The binder covers a broad surface of a GCN5 family acetyltransferase from Paenibacillus. An 81-residue minibinder, it threads a long N-terminal loop across the target's loops, strands and helices, then lays two helices of its own against a neighboring helical face. The structures and binding effects described here are plausible, but all are computed rather than measured.

Target sequence: MGIQIINLADRMEYYETVCQWIWKQWASDKPIENVRYAVSHNSQTDRVPMTFVALEGEEAVGTVSFWMNDLSFRQDLSPWLACLYVSEEHRGKGIPRELQNRVIEEAKKLGYNELYLITTHDDYYERSGWDFIERAPKPSGDFTKIYRKDLTI

Starting binder: DEEPSASASGGNGKNNEAFDNPGPSELEIKLLKEMSKYSKLYDKARKEGDEKAKEKARKKFYEAKRAEMEEHRKQQAKKRQ

Backbone model:
């Protein structure tokens, strides 16, 4: 079955599912209302920030966000791919790559020449064609890795 | 291809600054909860094949979202003045 990637702003019926995923993965130490607020405001139709959802039929199976910034210490870097998640039941089907491709496509349409992300994963993003740039501190004091994708090729 | 379950934005769990202290008003919080309610009802109706309930939940969701956006705009205007 094919995977469709939709913009959450056009299909807000998937809002709570996306909020629950993001909350569990990145904000479980905070009230879910913080995530609901963020997702509601970070889901634009025709400009950054945007939220995308992968569907198999009508079932939401994954999400990715497209933000102006995902690392506050690096305001010189923009835009960003953020919050890439695929549900456990739907892993192993190439969905993370399809979600990445959707953000890349949108960034190119909007005229961006580069795209950034931060992650603690080793090796995955190199195999997906992202370039490691540097290790960088987060405001929490933890370190992360910054990756970049050249959109001009 | 080892697909990550959670990737980008710094890995698992806690301390993602993107979700720190958003500061919505009490009315905004209520409206965000309404949005959550109707999103859940939509999903339930979809799974049950109840098209009438599905459309009602979608309509109610967007009513709540419009109200939340208007309240947010009002709060931002107050902070500037």

Each design is made from the best one so far, the incumbent, and compared with it.

## Design 1: E17V and F19S

In the binder's loop, Glu17 hydrogen-bonds to target Ser72 and touches Pro139, while Phe19 nestles among target residues including Ile22, Val35 and Trp67. Binding-wise, the E17V/F19S variant is predicted to be essentially unchanged. Neither new residue keeps a steady contact, and the pose shifts. The contacts don't explain why losing so much packing costs so little.

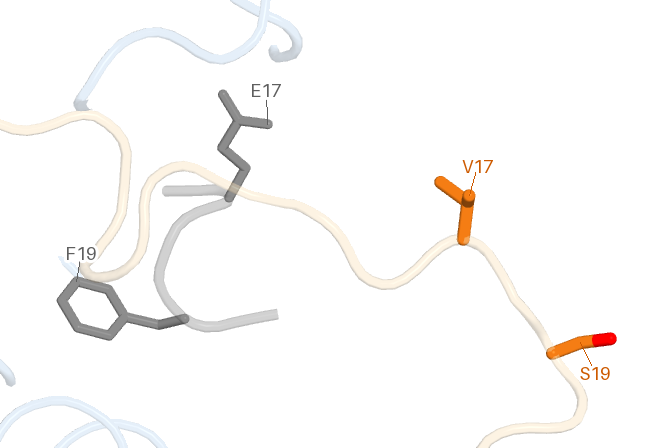
F19S and E17V, with the old binder laid onto the new pose, old side chains gray and new ones orange; target residues, elsewhere blue, are too distant to draw. Only one of the repeated predictions is pictured each time, with dashes for its possible hydrogen bonds; some don't hold up in repeat predictions, and the text doesn't count them.

## Design 2: A8W and F61Y

The binder's Ala8, in the loop, touches target Leu81 and Ala82; its Phe61, in helix 2, rests on target Met12 and Tyr15. This pair is worth a look, because the added bulk hardly moves predicted binding. Trp8 occupies a different site, among target Leu84, Val86, Pro96 and Tyr124, and Tyr61 keeps the old partners. The loop probably adapts without net gain.

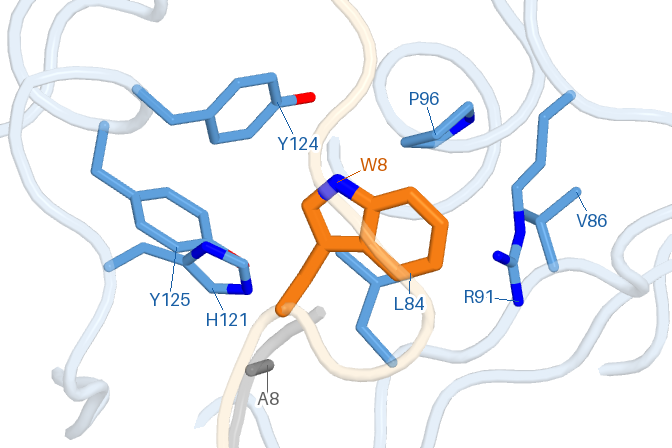
A8W near target Leu84, Val86, Pro96 and Tyr124, with the old binder laid onto the new pose.

## Design 3: S36G and Y42W

In binder helix 1, Ser36 hydrogen-bonds to target Glu16 and Arg36, and Tyr42 leans on target Glu13. For the S36G/Y42W variant, the interface is predicted to bind far better, and it becomes the incumbent. Trp42 covers target Met12 as well as Glu13, Gly36 only grazes the surface, and binder Arg46 now reaches target Tyr14 and Glu58. The larger ring may bury more surface, and glycine may let the helix settle closer, but neither mutation is tested alone.

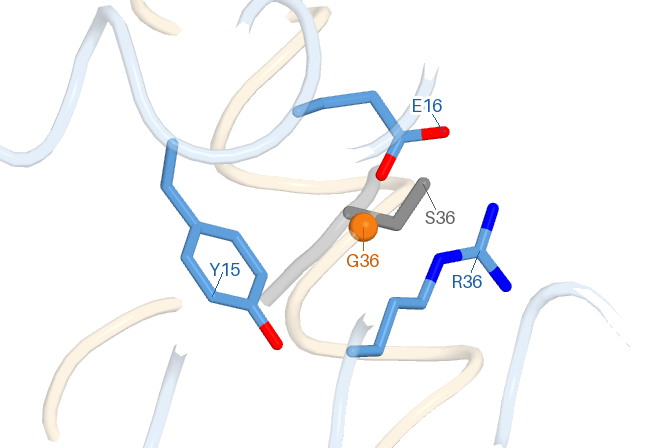
S36G beside target Tyr15, Glu16 and Arg36.

## Design 4: S39K and M69L

Binder Ser39, in helix 1, hydrogen-bonds to the target backbone at Met12, Glu13, Tyr15 and Glu16; binder Met69, in helix 2, touches target His41. In the S39K/M69L variant, predicted recognition of the target is far poorer than in the incumbent. The binder can no longer be placed reliably, so there are no new contacts to read. I suspect lysine is too long for serine's niche, though M69L may contribute.

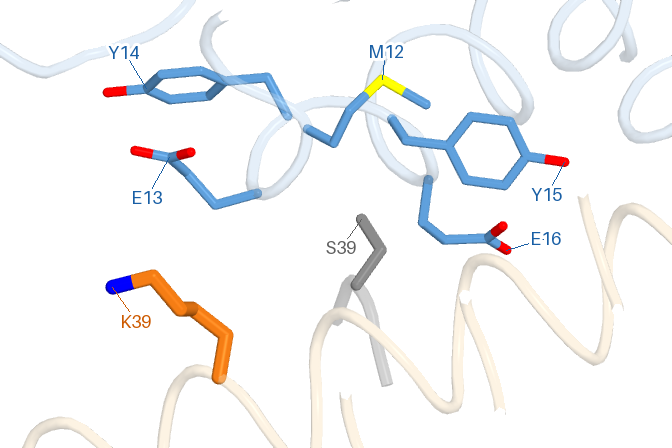
S39K laid onto the earlier pose, beside target Met12 through Glu16.

## Design 5: R46M

Arg46, in binder helix 1, lies against target Tyr14 and Glu58 and hydrogen-bonds to the latter's backbone. R46M is expected to leave affinity about where it is. Methionine loses the bond but keeps both neighbors and adds target Glu13, suggesting that a long aliphatic chain suffices.

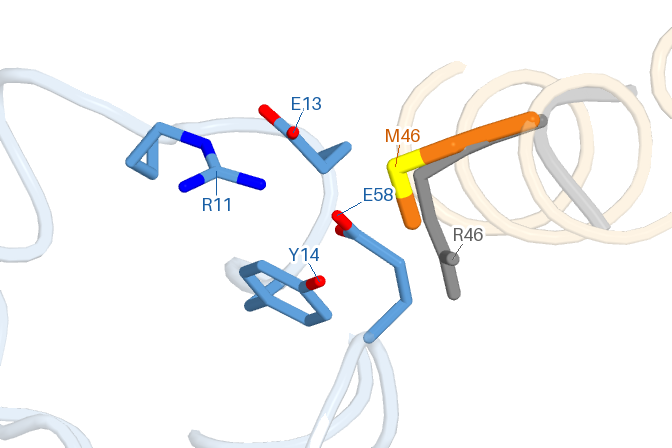
R46M with target Arg11, Glu13, Tyr14 and Glu58.

## Design 6: M35S

Met35, also in binder helix 1, presses against target Tyr15. Once M35S is made, the modelled interaction is severely undermined. Serine scarcely reaches the ring, and although some contacts form elsewhere, binder Tyr62 loses target Met12 and binder Glu68 its hydrogen bond to target His41. Methionine's nonpolar cover for the tyrosine probably helps seat both helices.

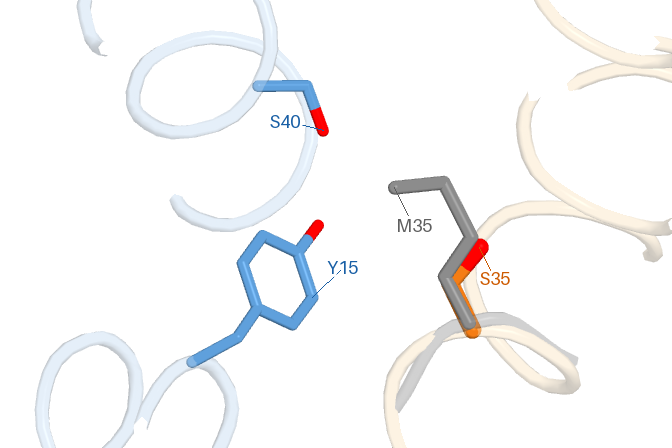
M35S with target Tyr15 and Ser40.

## Design 7: P24L

Pro24, in the binder's loop just before helix 1, only brushes target Tyr37. Binding-wise, the P24L variant is predicted to be improved, and it becomes the incumbent, retaining S36G and Y42W. Leucine lies against both Tyr37 and Glu33 of the target, so its longer nonpolar reach likely fills space that proline leaves open.

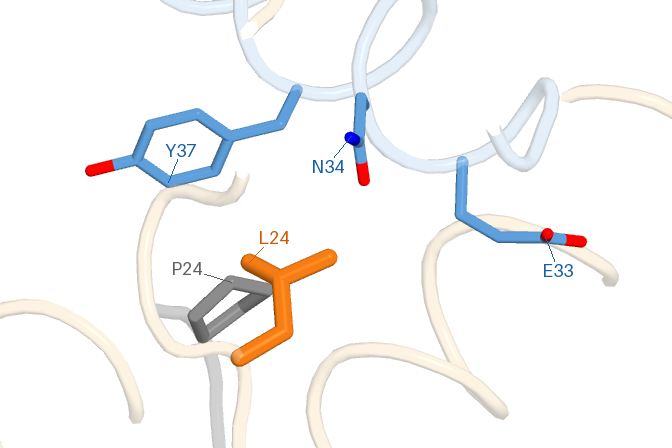
P24L with target Glu33, Asn34 and Tyr37.

## Design 8: E17F

The binder's Glu17 still hydrogen-bonds to target Ser72 and touches Pro139. E17F is worth a look, because trading a charge for a ring barely moves computed binding. Phenylalanine simply rests on Ser72, which suggests that the hydrogen bonds are worth little.

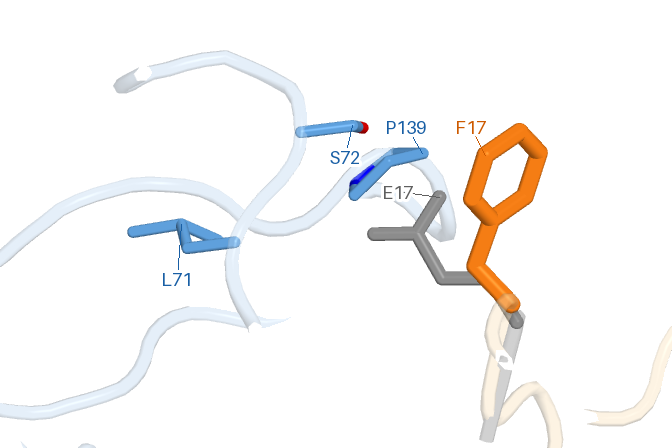
E17F with target Leu71, Ser72 and Pro139.

## Design 9: P22H

Pro22, in the binder's loop, sits against target Asn34 and Tyr37. For the P22H variant, the interface is predicted to bind much as before. Histidine finds no lasting partner, while binder Ala6 and Ser7 gain hydrogen bonds that may compensate.

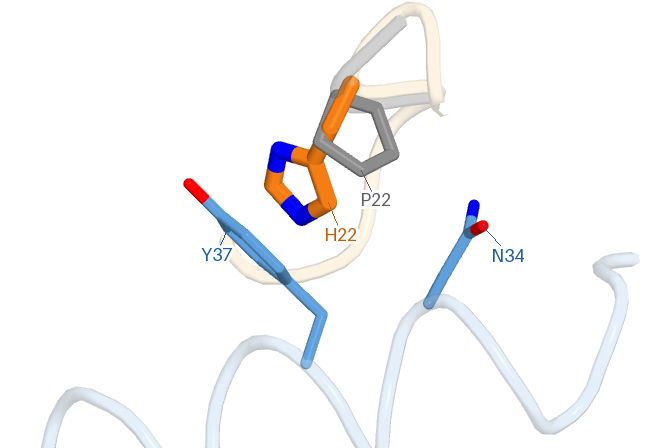
P22H with target Asn34 and Tyr37.

## Design 10: S9F

Binder Ser9 ties the loop to target Trp26 and Cys83 through hydrogen bonds. In the S9F variant, predicted recognition is about equal to the incumbent's. Phenylalanine moves in among target Leu84, Val86, Pro96 and Tyr124, the site that tryptophan takes in design 2. The loop seems to slide, exchanging one set of contacts for another.

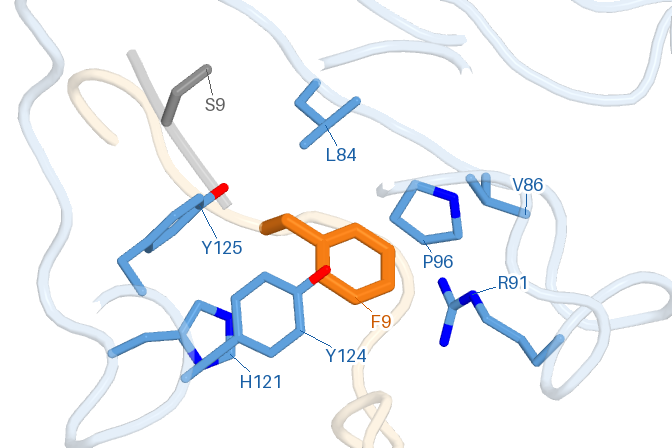
S9F near target Leu84, Val86, Pro96 and Tyr124, with the old binder laid onto the new pose.

## Design 11: S5Y and E68Q

Binder Ser5, in the loop, skims target Tyr85, Val86 and Arg91; binder Glu68, in helix 2, hydrogen-bonds to target His41. Together, S5Y and E68Q are expected to leave affinity intact. Tyr5 meets target Arg91 and pairs backbones with Val86, while Gln68 bonds to target Ser40 and His41. Hydrogen bonds come and go elsewhere, perhaps evening the balance.

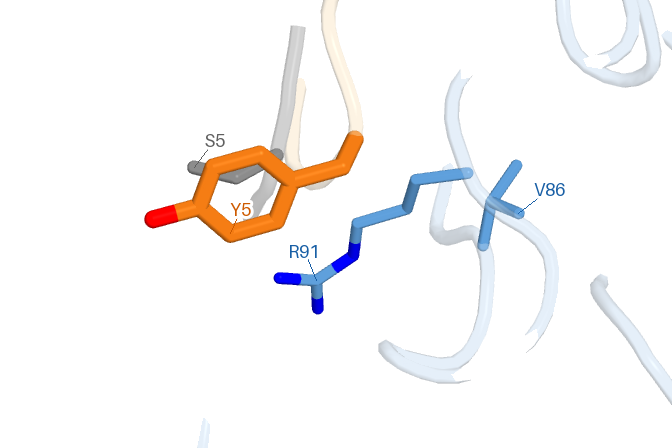
S5Y with target Val86 and Arg91.

## Design 12: P4E

Near the binder's N-terminus, Pro4 rests on target His121 and Tyr124. Once P4E is made, the modelled interaction is preserved. Glutamate makes only glancing contact with target Arg91, Gly92 and Tyr124, so the proline's packing appears dispensable.

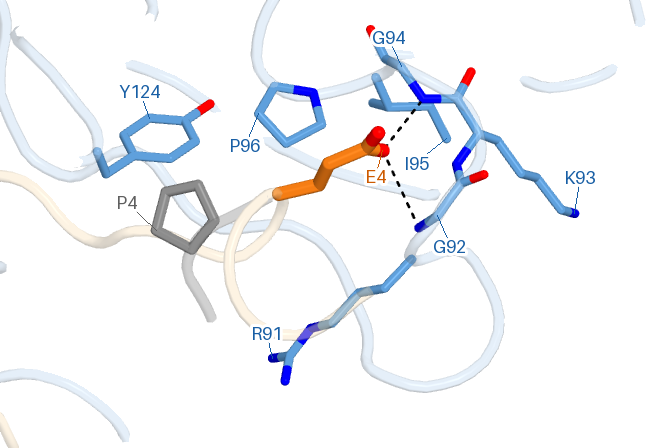
P4E near target Arg91, Gly92 and Tyr124, with the old binder laid onto the new pose.

## Design 13: S39A

Binder Ser39 bonds to the target backbone while tucked against Tyr15 and Glu16. Binding-wise, the S39A variant is predicted to be about unchanged. Alanine gives up the hydrogen bonds and keeps only target Tyr15. Read alongside design 4, this suggests that small size matters more here than the hydroxyl.

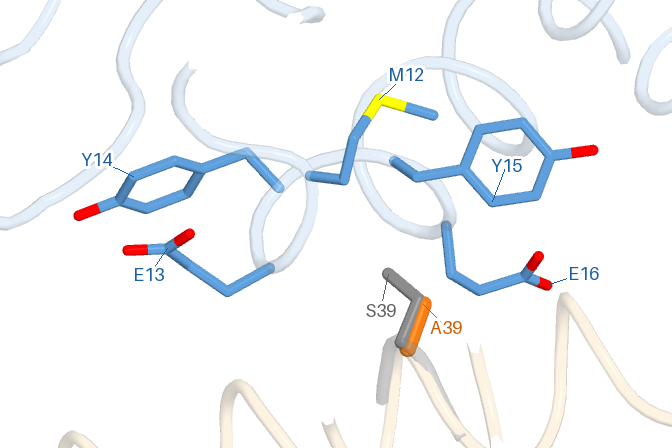
S39A beside target Met12 through Glu16.

## Design 14: A8E and S9T

In the incumbent's loop, Ala8 touches target Leu84, and Ser9 bonds to target Trp26 and Cys83. The pair is worth a look, because predicted binding holds steady despite the added charge. Glu8 hydrogen-bonds to target Thr120; Thr9 keeps the Cys83 bond and meets target Leu81, Ala82 and Leu117. Again the loop seems to find an equivalent arrangement.

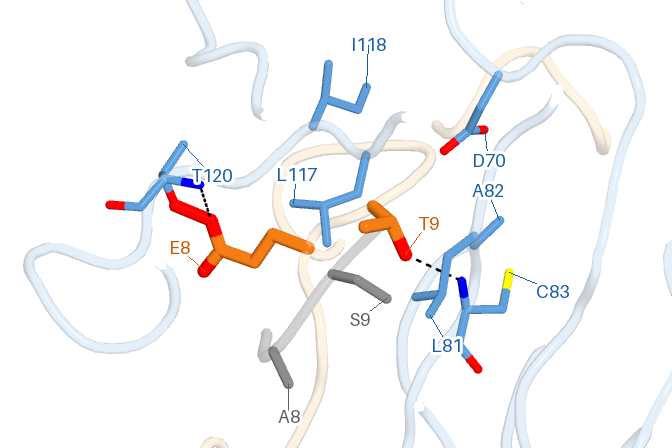
S9T and A8E with target Leu81, Ala82, Cys83, Leu117 and Thr120.

## Design 15: E17A

This mutation trims binder Glu17, the loop's contact with target Ser72 and Pro139. For the E17A variant, the interface is predicted to bind no differently to speak of. Alanine has no stable contact, which agrees with the valine and phenylalanine variants: the glutamate probably bonds about as well with water as with the target.

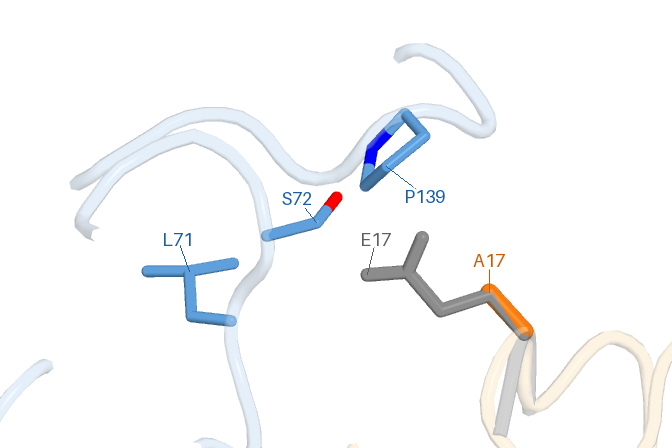
E17A with target Leu71, Ser72 and Pro139.

## Design 16: S39A and F61Y

Binder Ser39 and Phe61 meet target Tyr15 from separate helices, with the serine also bonding to nearby backbone and the ring touching target Met12. In the S39A/F61Y variant, computed recognition roughly matches the incumbent's. Alanine stays on Tyr15 and tyrosine keeps both of the ring's partners, so retained packing apparently matters more than either hydroxyl.

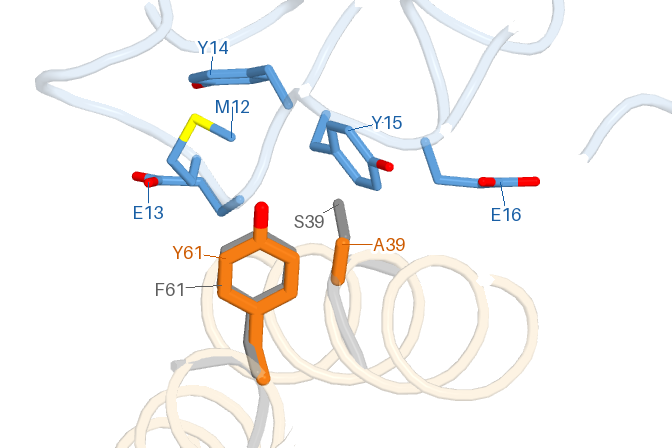
S39A and F61Y beside target Met12 through Glu16.

## Design 17: A6Y

Ala6, in the binder's loop, touches target Tyr85. A6Y is expected to leave affinity largely intact. Tyrosine lies instead against target Gln25 and Trp26, with its backbone bonded to target His121, which looks like another even exchange.

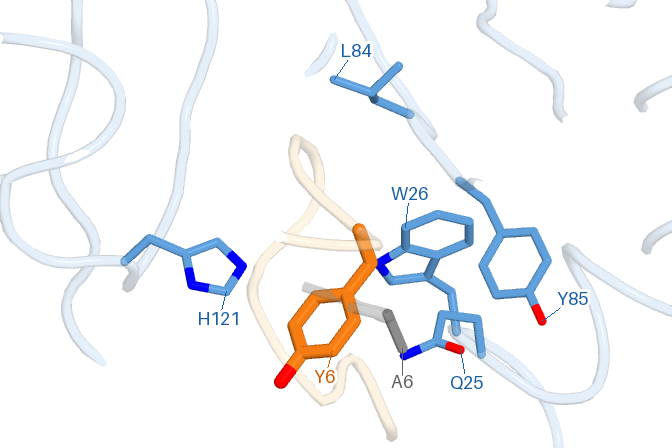
A6Y with target Gln25, Trp26, Leu84, Tyr85 and His121.

## Design 18: Y62Q

Tyr62, in binder helix 2, leans on target Met12. Once Y62Q is made, the predicted interaction stays close to the incumbent's. Glutamine makes no persistent contact, but binder Trp42 and Phe61 probably cover that methionine well enough.

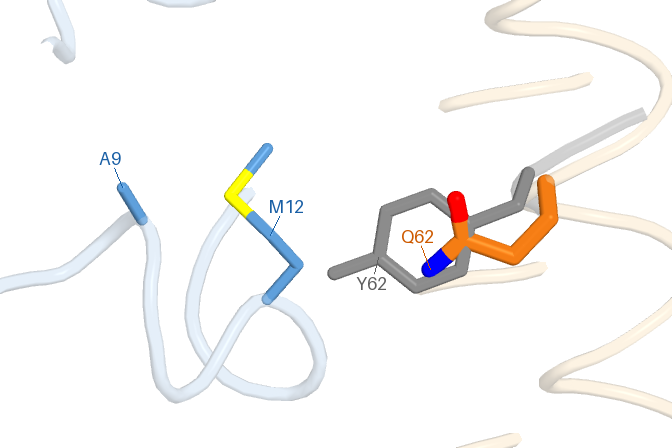
Y62Q with target Ala9 and Met12.

## What the target wants

The best overall is design 7, which carries P24L, S36G and Y42W. Its interface is confidently modelled, and it is predicted to bind far better than the start.

Final binder: DEEPSASASGGNGKNNEAFDNPGLSELEIKLLKEMGKYSKLWDKARKEGDEKAKEKARKKFYEAKRAEMEEHRKQQAKKRQ

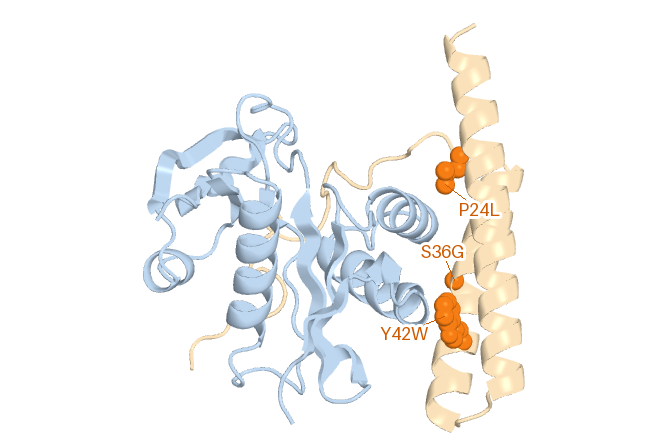
The final complex, with the target pale blue, the binder pale orange and the side chains that differ from the start as orange spheres.

The predictions favor close, largely nonpolar packing on the target's helical face, around Met12, Glu13, Tyr15, Glu33 and Tyr37. On the binder, that means leucine at 24, a long nonpolar side chain such as methionine at 35, and glycine at 36 together with tryptophan at 42. Position 39 accepts serine or alanine, 46 arginine or methionine, and 61 phenylalanine or tyrosine. The changes to avoid are shrinking 35 to a small polar residue and, probably, putting a long charged one at 39, although that evidence comes from a double mutation.

The binder's loop from 4 to 22 makes many contacts, yet none of the mutations tried there appreciably shifts predicted binding, even when they add or remove an aromatic ring. Individual hydrogen bonds also tend to be expendable. What the predictions reward is the fit of helix 1, and of the loop just before it, against the target's helices.